The target is a GAF and ANTAR domain-containing protein from Nocardiaceae.

Target sequence: MSERRLVHVFEELADALAPGFDTIDLLRTLTHRTVELIAIDAAGILLTDEHGHLTSVASTTEPVHTLEQLEVADARGPCYDCFTAGRPLVNLSRDAASARWPRFQHLSTEVGFGAVHAVPLRLRDQVIGSLNMFCVATGSLSAEDIDTSRALARITAIGLLHKRAASSAQKEAAQLRQALTSRIIIEQAKGMLAESAGCTPAVAFDALRRYARTHGRPLHDVAAEVVHGTLTPPTSG

Starting nanobody, numbered sequentially along the chain: QVQLQESGGGLVQAGGSLRLSCAVSGITVSDYAVYWYRQAPGKQRELVAIIRLRGNTGYADSAKGRFTISRDNTKNTVYLQMDNLKPEDTAVYYCNANRYDDEYWGQGTQVTVSS

Predicted structure:
């Protein structure tokens, strides 16, 4: 395989990881480009949801999807076990695979596959799924193909984990901005009420809180009405 | 519009040969991985052979040594040469063109091998 094709695919994956990327498009790109780069015939992906449950989220062919669904339902299989172990399961003999996963191996043979290999979608200690590779012929992947598949899986895992982290950071930033806005408006309302009523800021704040409690309203909303001139709570009552 | 049209099926005696064609229009066949599948009554659909974008091929154990997949880019057609046919090869054969952003199926062609 030419070095130019490998670089081109990694560039494509990097582009697919641009901010706001579509996860389904990324996973389709990964599976199809893996088939193009490596001596395999079909590929799929198992990926955890937010609760840690694996699902079949991409497959280049329907037989792959069927096998992945079997593995998830059985909670075992080469792709499932790759995820739980966090290590590649590659180049197992047909006999070893049959002994370890007899239901998987029977169905795999029935749909026309002679070999299966899996590498984890992982970054450090975080394993979020597996990249699953299927061949119609029996046999082994070269060390070079295994290394390429691990590199593709790692780049994809980095992107997925960064997207998950970015979503959490955006949510946290929005919550912090809301809290800061609320404090500013309350301080403004306090100052305005203290000035108009001729009382201390402490007395004004007590009036704002008392009004909010008496009327079952959030303090922020009461403060906003004071700032906008639509409400003047009593300061002695 | 994209069409994959299989042809070349029929009735043949055991030990005989057939050549299936998948004539493709609306896309350039060399841009796709092309698969031959087969499905016998009451059985799961089975991958038989693949020709990849680079032109390299793969065969299921049941087909290896007897079947040959090839591609003619000037005719935009993929072939499956089937030699030394056995009764267990009886099935509907489908071609499938697949890549990153699209997938197409033919309607299938019946192959029947009599003993």
């Amino acid at each position: 395989m030419s070095e130019r094709r490998l670089v081109h695919v990694f560039e494509e994956l990097a582009d697919a990881l641009a901010p706001g990327f579509d996860t389904i498009d990324l996973l389709r790109t990964l599976t199809h480009r893996t088939v193009e780069l490596i001596a395999i015939d079909a590929a799929g992906i198992l990926l955890t949801d937010e609760h840690g449950h694996l699902t079949s989220v991409a497959s280049t062919t329907e037989p792959v999807h069927t096998l992945e669904q079997l593995e998830v339902a059985d909670a075992r299989g080469p792709c499932y076990d790759c995820f739980t172990a966090g290590r590649p399961l590659v180049n197992l003999s047909r006999d070893a695979a049959s002994a370890r996963w007899p239901r998987f191996q029977h169905l795999s043979t029935e749909v026309g596959f002679g070999a299966v290999h899996a590498v984890p979608l992982r970054l450090r200690d975080q394993v979020i799924g597996s990249l699953n590779m299927f061949c119609v012929a029996t046999g082994s992947l070269s060390a070079e193909d295994i290394d390429t598949s691990r590199a593709l899986a790692r780049i994809t895992a980095i992107g997925l984990l960064h997207k998950r982290a970015a979503s959490s950071a955006q949510k946290e930033a929005a919550q912090l901005r809301q809290a800061l806005t609320s404090r500013i408006i309350i301080e403004q309302a306090k100052g305005m009420l203290a000035e108009s009523a001729g009382c201390t800021p402490a007395v004004a704040f007590d009036a704002l809180r008392r009004y909010a409690r008496t009327h079952g309203r959030p303090l922020h909303d009461v403060a906003a009405e004071v700032v906008h001139g639509t409400l003047t709570p009593p300061t002695s009552g | 519009q994209v069409q994959l049209q299989e042809s070349g099926g029929g009735l043949v005696q055991a030990g005989g040969s057939l050549r299936l064609s998948c004539a493709v229009s609306g896309i350039t066949v060399s841009d796709y991985a092309v698969y031959w599948y087969r499905q016998a009554p009451g059985k799961q659909r089975e991958l038989v052979a693949i020709i990849r974008l680079r032109g390299n091929t793969g065969y299921a154990d049941s087909a290896k040594g007897r079947f040959t997949i090839s591609r003619d880019n000037t005719k935009n057609t993929v072939y499956l040469q089937m030699d030394n046919l056995k009764p267990e090869d009886t099935a509907v054969y489908y071609c499938n063109a697949n890549r990153y952003d699209d997938e197409y199926w033919g309607q299938g062609t019946q192959v029947t091998v009599s003993s």

All structures here are computed, and the effect of each mutation is inferred from those predictions rather than measured.

## Variant 1: N98Q

Asn98, in the binder's CDR3, hydrogen bonds to the backbone of Thr60 in a target loop. With N98Q, predicted binding comes out much weaker than for the running best, which is the starting design.

The variant has no reliably modeled position on the target. Glutamine keeps the amide but adds a methylene, which may carry it past its backbone partner. Asn98 stays.

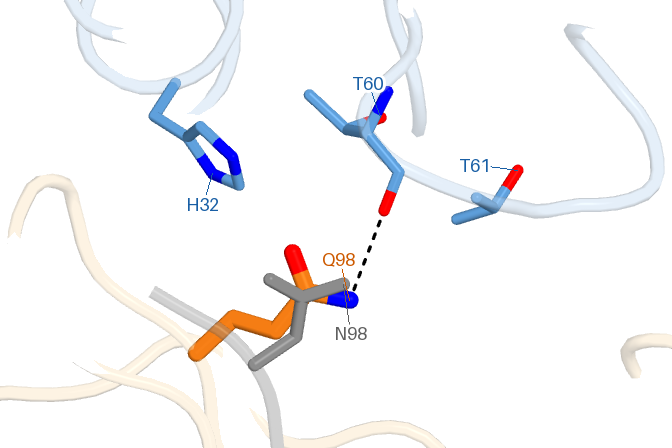
N98Q near target His32, Thr60 and Thr61, with the old side chain in gray, the new one in orange and target residues in blue. Only one of the repeated predictions is pictured each time, with dashes for its possible hydrogen bonds; some don't hold up in repeat predictions, and the text doesn't count them.

## Variant 2: I50F and L53I

Both positions lie in CDR2, where Ile50 rests against the target's Asp41 and Leu53 makes no consistent contact. If I50F and L53I were made, binding would probably be severely compromised.

The prediction does not settle on a binding mode. A phenyl ring may be too bulky beside Asp41, although the branching of Ile53 could also disturb the loop. Neither mutation is kept.

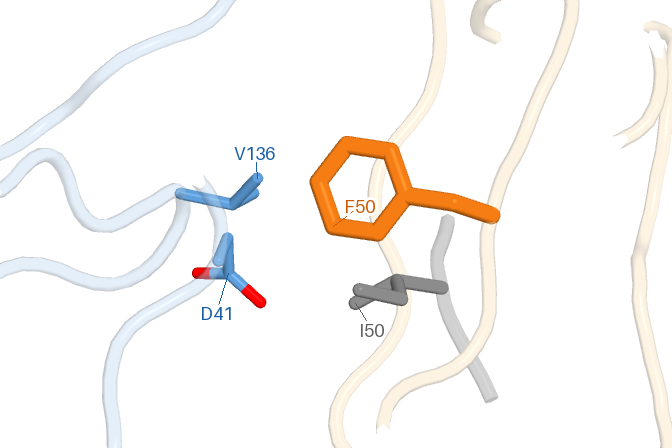
I50F with target Asp41 and Val136.

## Variant 3: R52Y

Arg52 in CDR2 forms a salt bridge with the target's Asp41 and a hydrogen bond to the backbone of its Ile40. Once R52Y is made, the binder is expected to grip the target more loosely than the running best does.

Its placement becomes uncertain. Tyrosine is neutral and stiff, probably a poor substitute for a flexible, positive side chain among carboxylate and backbone oxygens. The mutation is dropped.

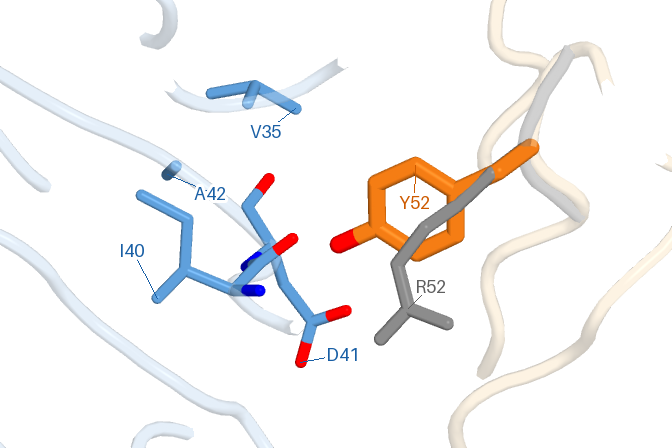
R52Y overlaid on the earlier design's pose, with target Val35, Ile40, Asp41 and Ala42.

## Variant 4: R99L

Arg99 in CDR3 only grazes the target's helical residues Arg28 and His32. The modeled complex suggests that R99L greatly loosens binding relative to the running best.

No dependable arrangement emerges, and such light contacts do not explain so large a loss. Arg99 may instead support the shape of CDR3 or contribute through its charge, and it is retained.

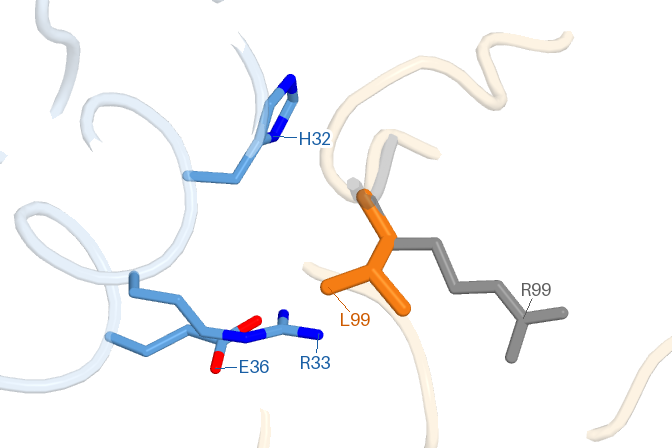
R99L overlaid on the earlier design's pose, with target His32, Arg33 and Glu36.

## Variant 5: Y59F

Tyr59 in CDR2 brushes Val136 and Ala137 in a target loop, and Y59F removes its hydroxyl. Predicted binding holds roughly steady versus the running best.

Phe59 makes the same faint contacts, suggesting that the hydroxyl contributes little. Tyr59 remains in the running best.

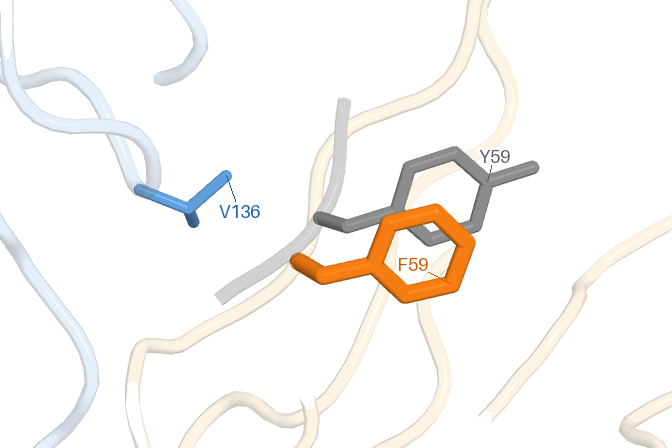
Y59F beside target Val136.

## Variant 6: I50F and N98H

This variant changes Ile50, which lies against the target's Asp41, and Asn98, which bonds to the backbone of its Thr60. Against the running best, I50F with N98H is predicted to make a far poorer binder.

The docking is too uncertain to read contacts from. Each mutation puts a ring in place of a smaller side chain, so crowding is plausible at either site. Both are discarded.

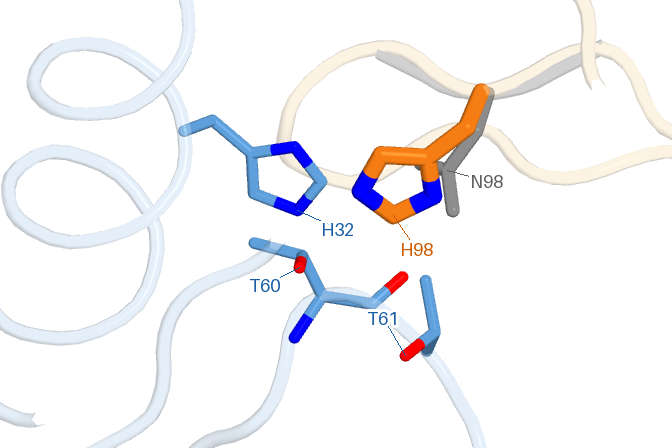
N98H overlaid on the earlier design's pose, with target His32, Thr60 and Thr61.

## Variant 7: Y100W

Tyr100 in CDR3 lies along the target's Arg28, Thr29, His32 and Arg33. It also hydrogen bonds to Asp25 and has a backbone hydrogen bond with Arg28. With Y100W, computed binding comes out weaker than for the running best.

The model cannot place this variant with assurance. The larger indole may fit poorly against this polar helix face, and Tyr100 stays.

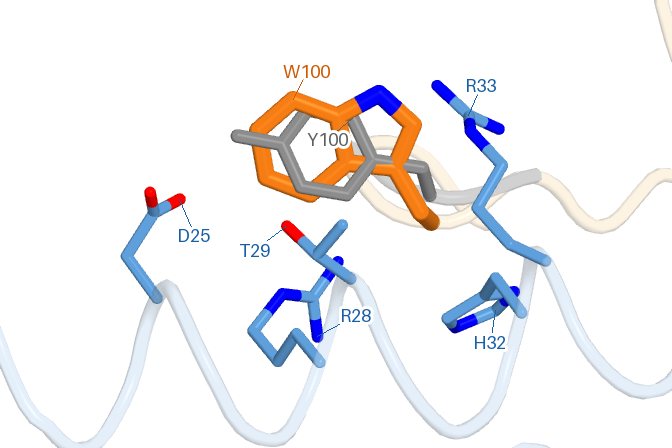
Y100W overlaid on the earlier design's pose, with target Asp25, Arg28, Thr29, His32 and Arg33.

## Variant 8: I50L and R52H

The binder's Ile50 and Arg52 both meet the target's Asp41, and Arg52 also reaches the Ile40 backbone. If I50L and R52H were made, binding would probably be badly impaired.

Again, no clear complex results. Histidine is shorter than arginine and mostly neutral, while leucine branches differently from isoleucine, so either could be responsible. Neither goes forward.

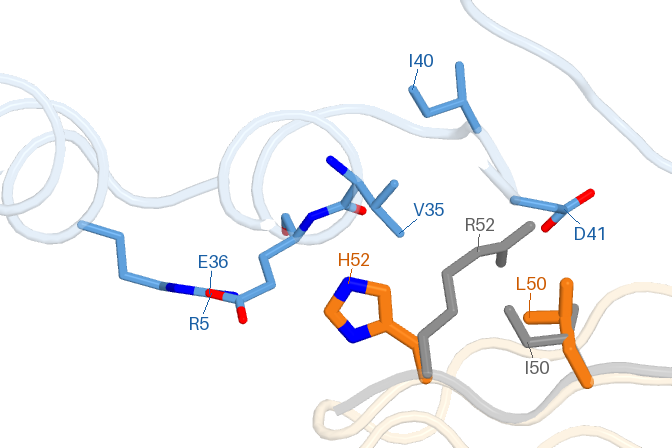
R52H and I50L overlaid on the earlier design's pose, with target Arg5, Val35, Glu36, Ile40 and Asp41.

## Variant 9: R52K

R52K exchanges the guanidinium that engages the target's Asp41 and Ile40 for an amine. Once it is made, the binder is predicted to grip the target far more tightly than the running best does.

Lys52 gives up the salt bridge, but hydrogen bonds to the backbone of Val35, Ile38 and Ile40 and nestles against Val35. Its compact ammonium group probably suits the cluster of carbonyls where the helix gives way to a loop. Elsewhere, the binder's Gln44 gains contact with target Leu107, while Tyr100 loses its bond to Asp25 and its packing against Arg28. This variant becomes the running best.

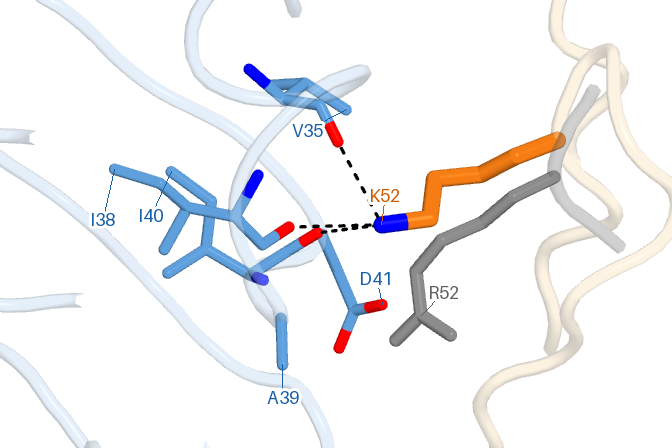
R52K with target Val35, Ile38, Ala39, Ile40 and Asp41.

## Variant 10: Y100E and D101Y

In CDR3, Tyr100 now touches the target's His32 and keeps its backbone hydrogen bond with Arg28, which the binder's Asp101 only skims. The modeled complex suggests that Y100E with D101Y tightens binding relative to the running best.

Glu100 forms a salt bridge with Arg33 and lies against Arg28 and His32, while Tyr101 also leans on Arg28. Swapping the order of acid and aromatic may better match this basic patch, although neither mutation can be credited alone. The gain comes despite the loss of the Gln44 contact with Leu107 and of a hydrogen bond from the binder's Asn98 to His32. Both mutations are carried forward.

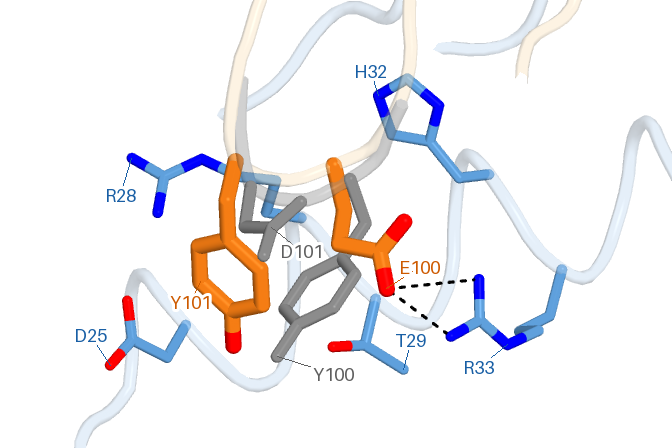
Y100E and D101Y with target Asp25, Arg28, Thr29, His32 and Arg33.

## Variant 11: K52R and L53I

In the binder, Lys52 bonds to the target backbone at Val35, Ile38 and Ile40, and Leu53 has marginal contact with target Glu36. Under K52R and L53I, predicted binding deteriorates sharply versus the running best.

Arg52 regains the Asp41 salt bridge and keeps the bond to Ile40, but loses those to Val35 and Ile38. Ile53 settles against Glu36, and the binder's Glu100 picks up target Thr29. Given variant 9, losing lysine is the likely cause, though L53I may contribute. Both mutations are dropped.

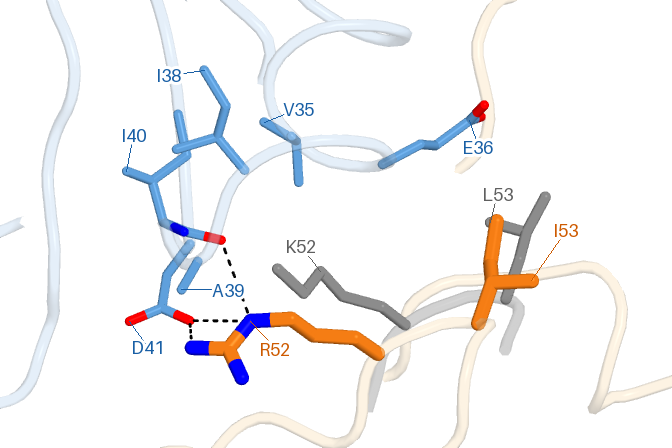
K52R and L53I with target Val35, Glu36, Ile38, Ala39, Ile40 and Asp41.

## Variant 12: Y59L

At this stage, the binder's Tyr59 shares a backbone-to-backbone hydrogen bond with the target's Ala137. Against the running best, Y59L is predicted to yield a better binder.

Leu59 lacks that bond and only brushes Val136 and Ala137, so its contacts do not explain the gain. A smaller, nonaromatic side chain may let neighboring residues sit more comfortably. Y59L joins the running best.

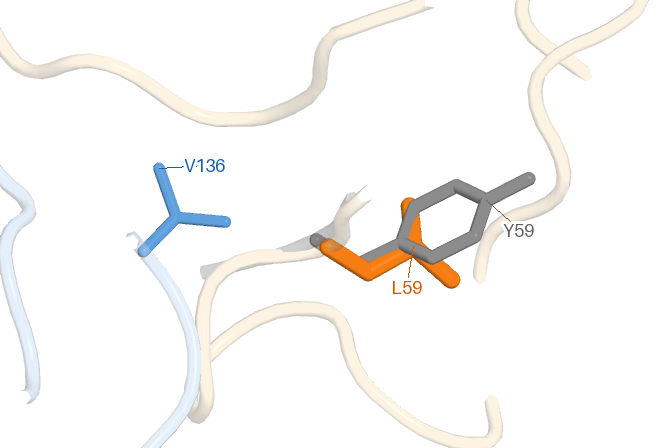
Y59L beside target Val136.

## Variant 13: I50Q and R99G

The binder's Ile50 still rests on target Asp41, and its Arg99 lightly meets His32. With I50Q and R99G, predicted binding comes out much weaker than for the running best.

No trustworthy binding mode is found. Glutamine makes a nonpolar position polar and glycine may slacken CDR3, but their effects cannot be separated. Neither is kept.

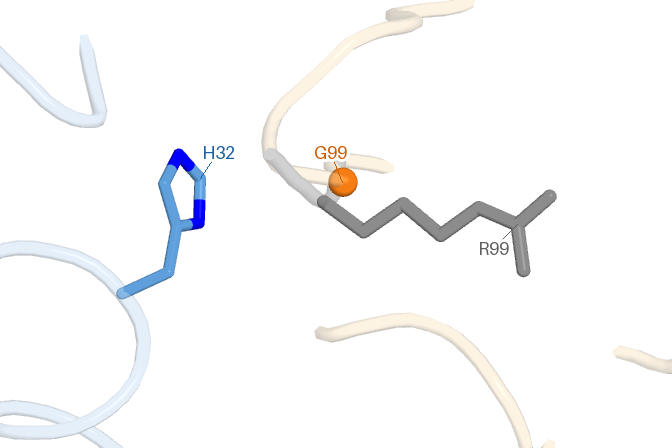
R99G overlaid on the earlier design's pose, with target His32.

## Variant 14: L59F

The binder's Leu59 sits at the fringe of target Val136 and Ala137. If L59F were made, binding would probably be compromised.

Phe59 has the same slight contacts, which leave the difference unexplained. Since phenylalanine earlier matched tyrosine, the position seems to favor leucine over either ring. Leu59 stays.

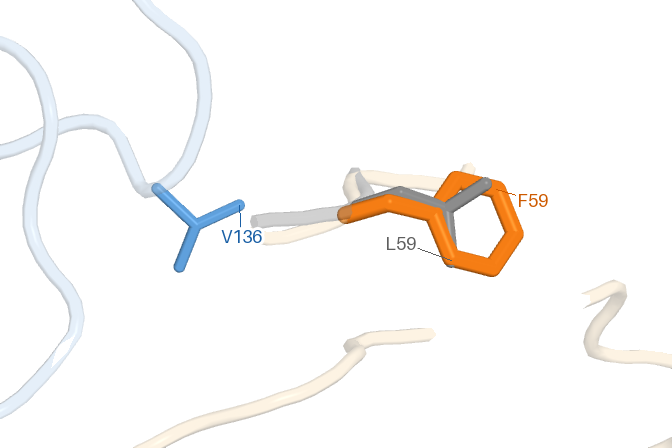
L59F beside target Val136.

## What this target wants from a binder

The overall best is variant 12, which carries R52K, Y59L, Y100E and D101Y. Its interface is modeled confidently, and it is predicted to bind far better than the starting design.

Final sequence: QVQLQESGGGLVQAGGSLRLSCAVSGITVSDYAVYWYRQAPGKQRELVAIIKLRGNTGLADSAKGRFTISRDNTKNTVYLQMDNLKPEDTAVYYCNANREYDEYWGQGTQVTVSS

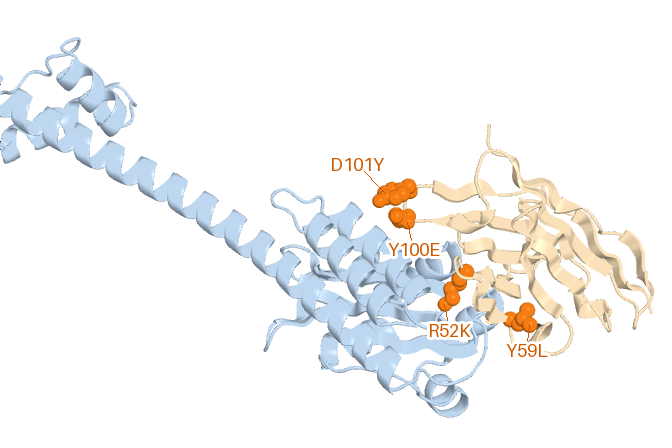
The final complex, with the target in pale blue, the binder in pale orange and side chains that differ from the start as orange spheres.

Above all, the predictions favor lysine at binder position 52, facing the target backbone at Val35, Ile38 and Ile40. In CDR3, they favor the short amide of Asn98 beside target Thr60, arginine at 99, and Glu100 paired with Tyr101 near the basic helix. Glu100 bridges to Arg33 despite lying near the target's like-charged Glu12 and Glu36. Leucine is preferred at 59, and Ile50 is best left against Asp41, although it was never changed alone.

Untested binder residues carry the rest of the modeled interface. Tyr35 meets target Asp41 and Thr61, Tyr37 meets Pro63, and Arg54 lies against Arg5 despite their shared charge. Glu46 and Leu47 contact Val111, with Leu47 also covering Phe113 and Val136. Asp61 forms a salt bridge with Arg94 and hydrogen bonds to Thr138.

The predictions argue against arginine or rings at binder position 52, larger residues at 98, replacing Arg99, and tryptophan at 100. They also show that similar side chains need not be interchangeable, since asparagine to glutamine brings a large predicted loss and arginine to lysine a large predicted gain.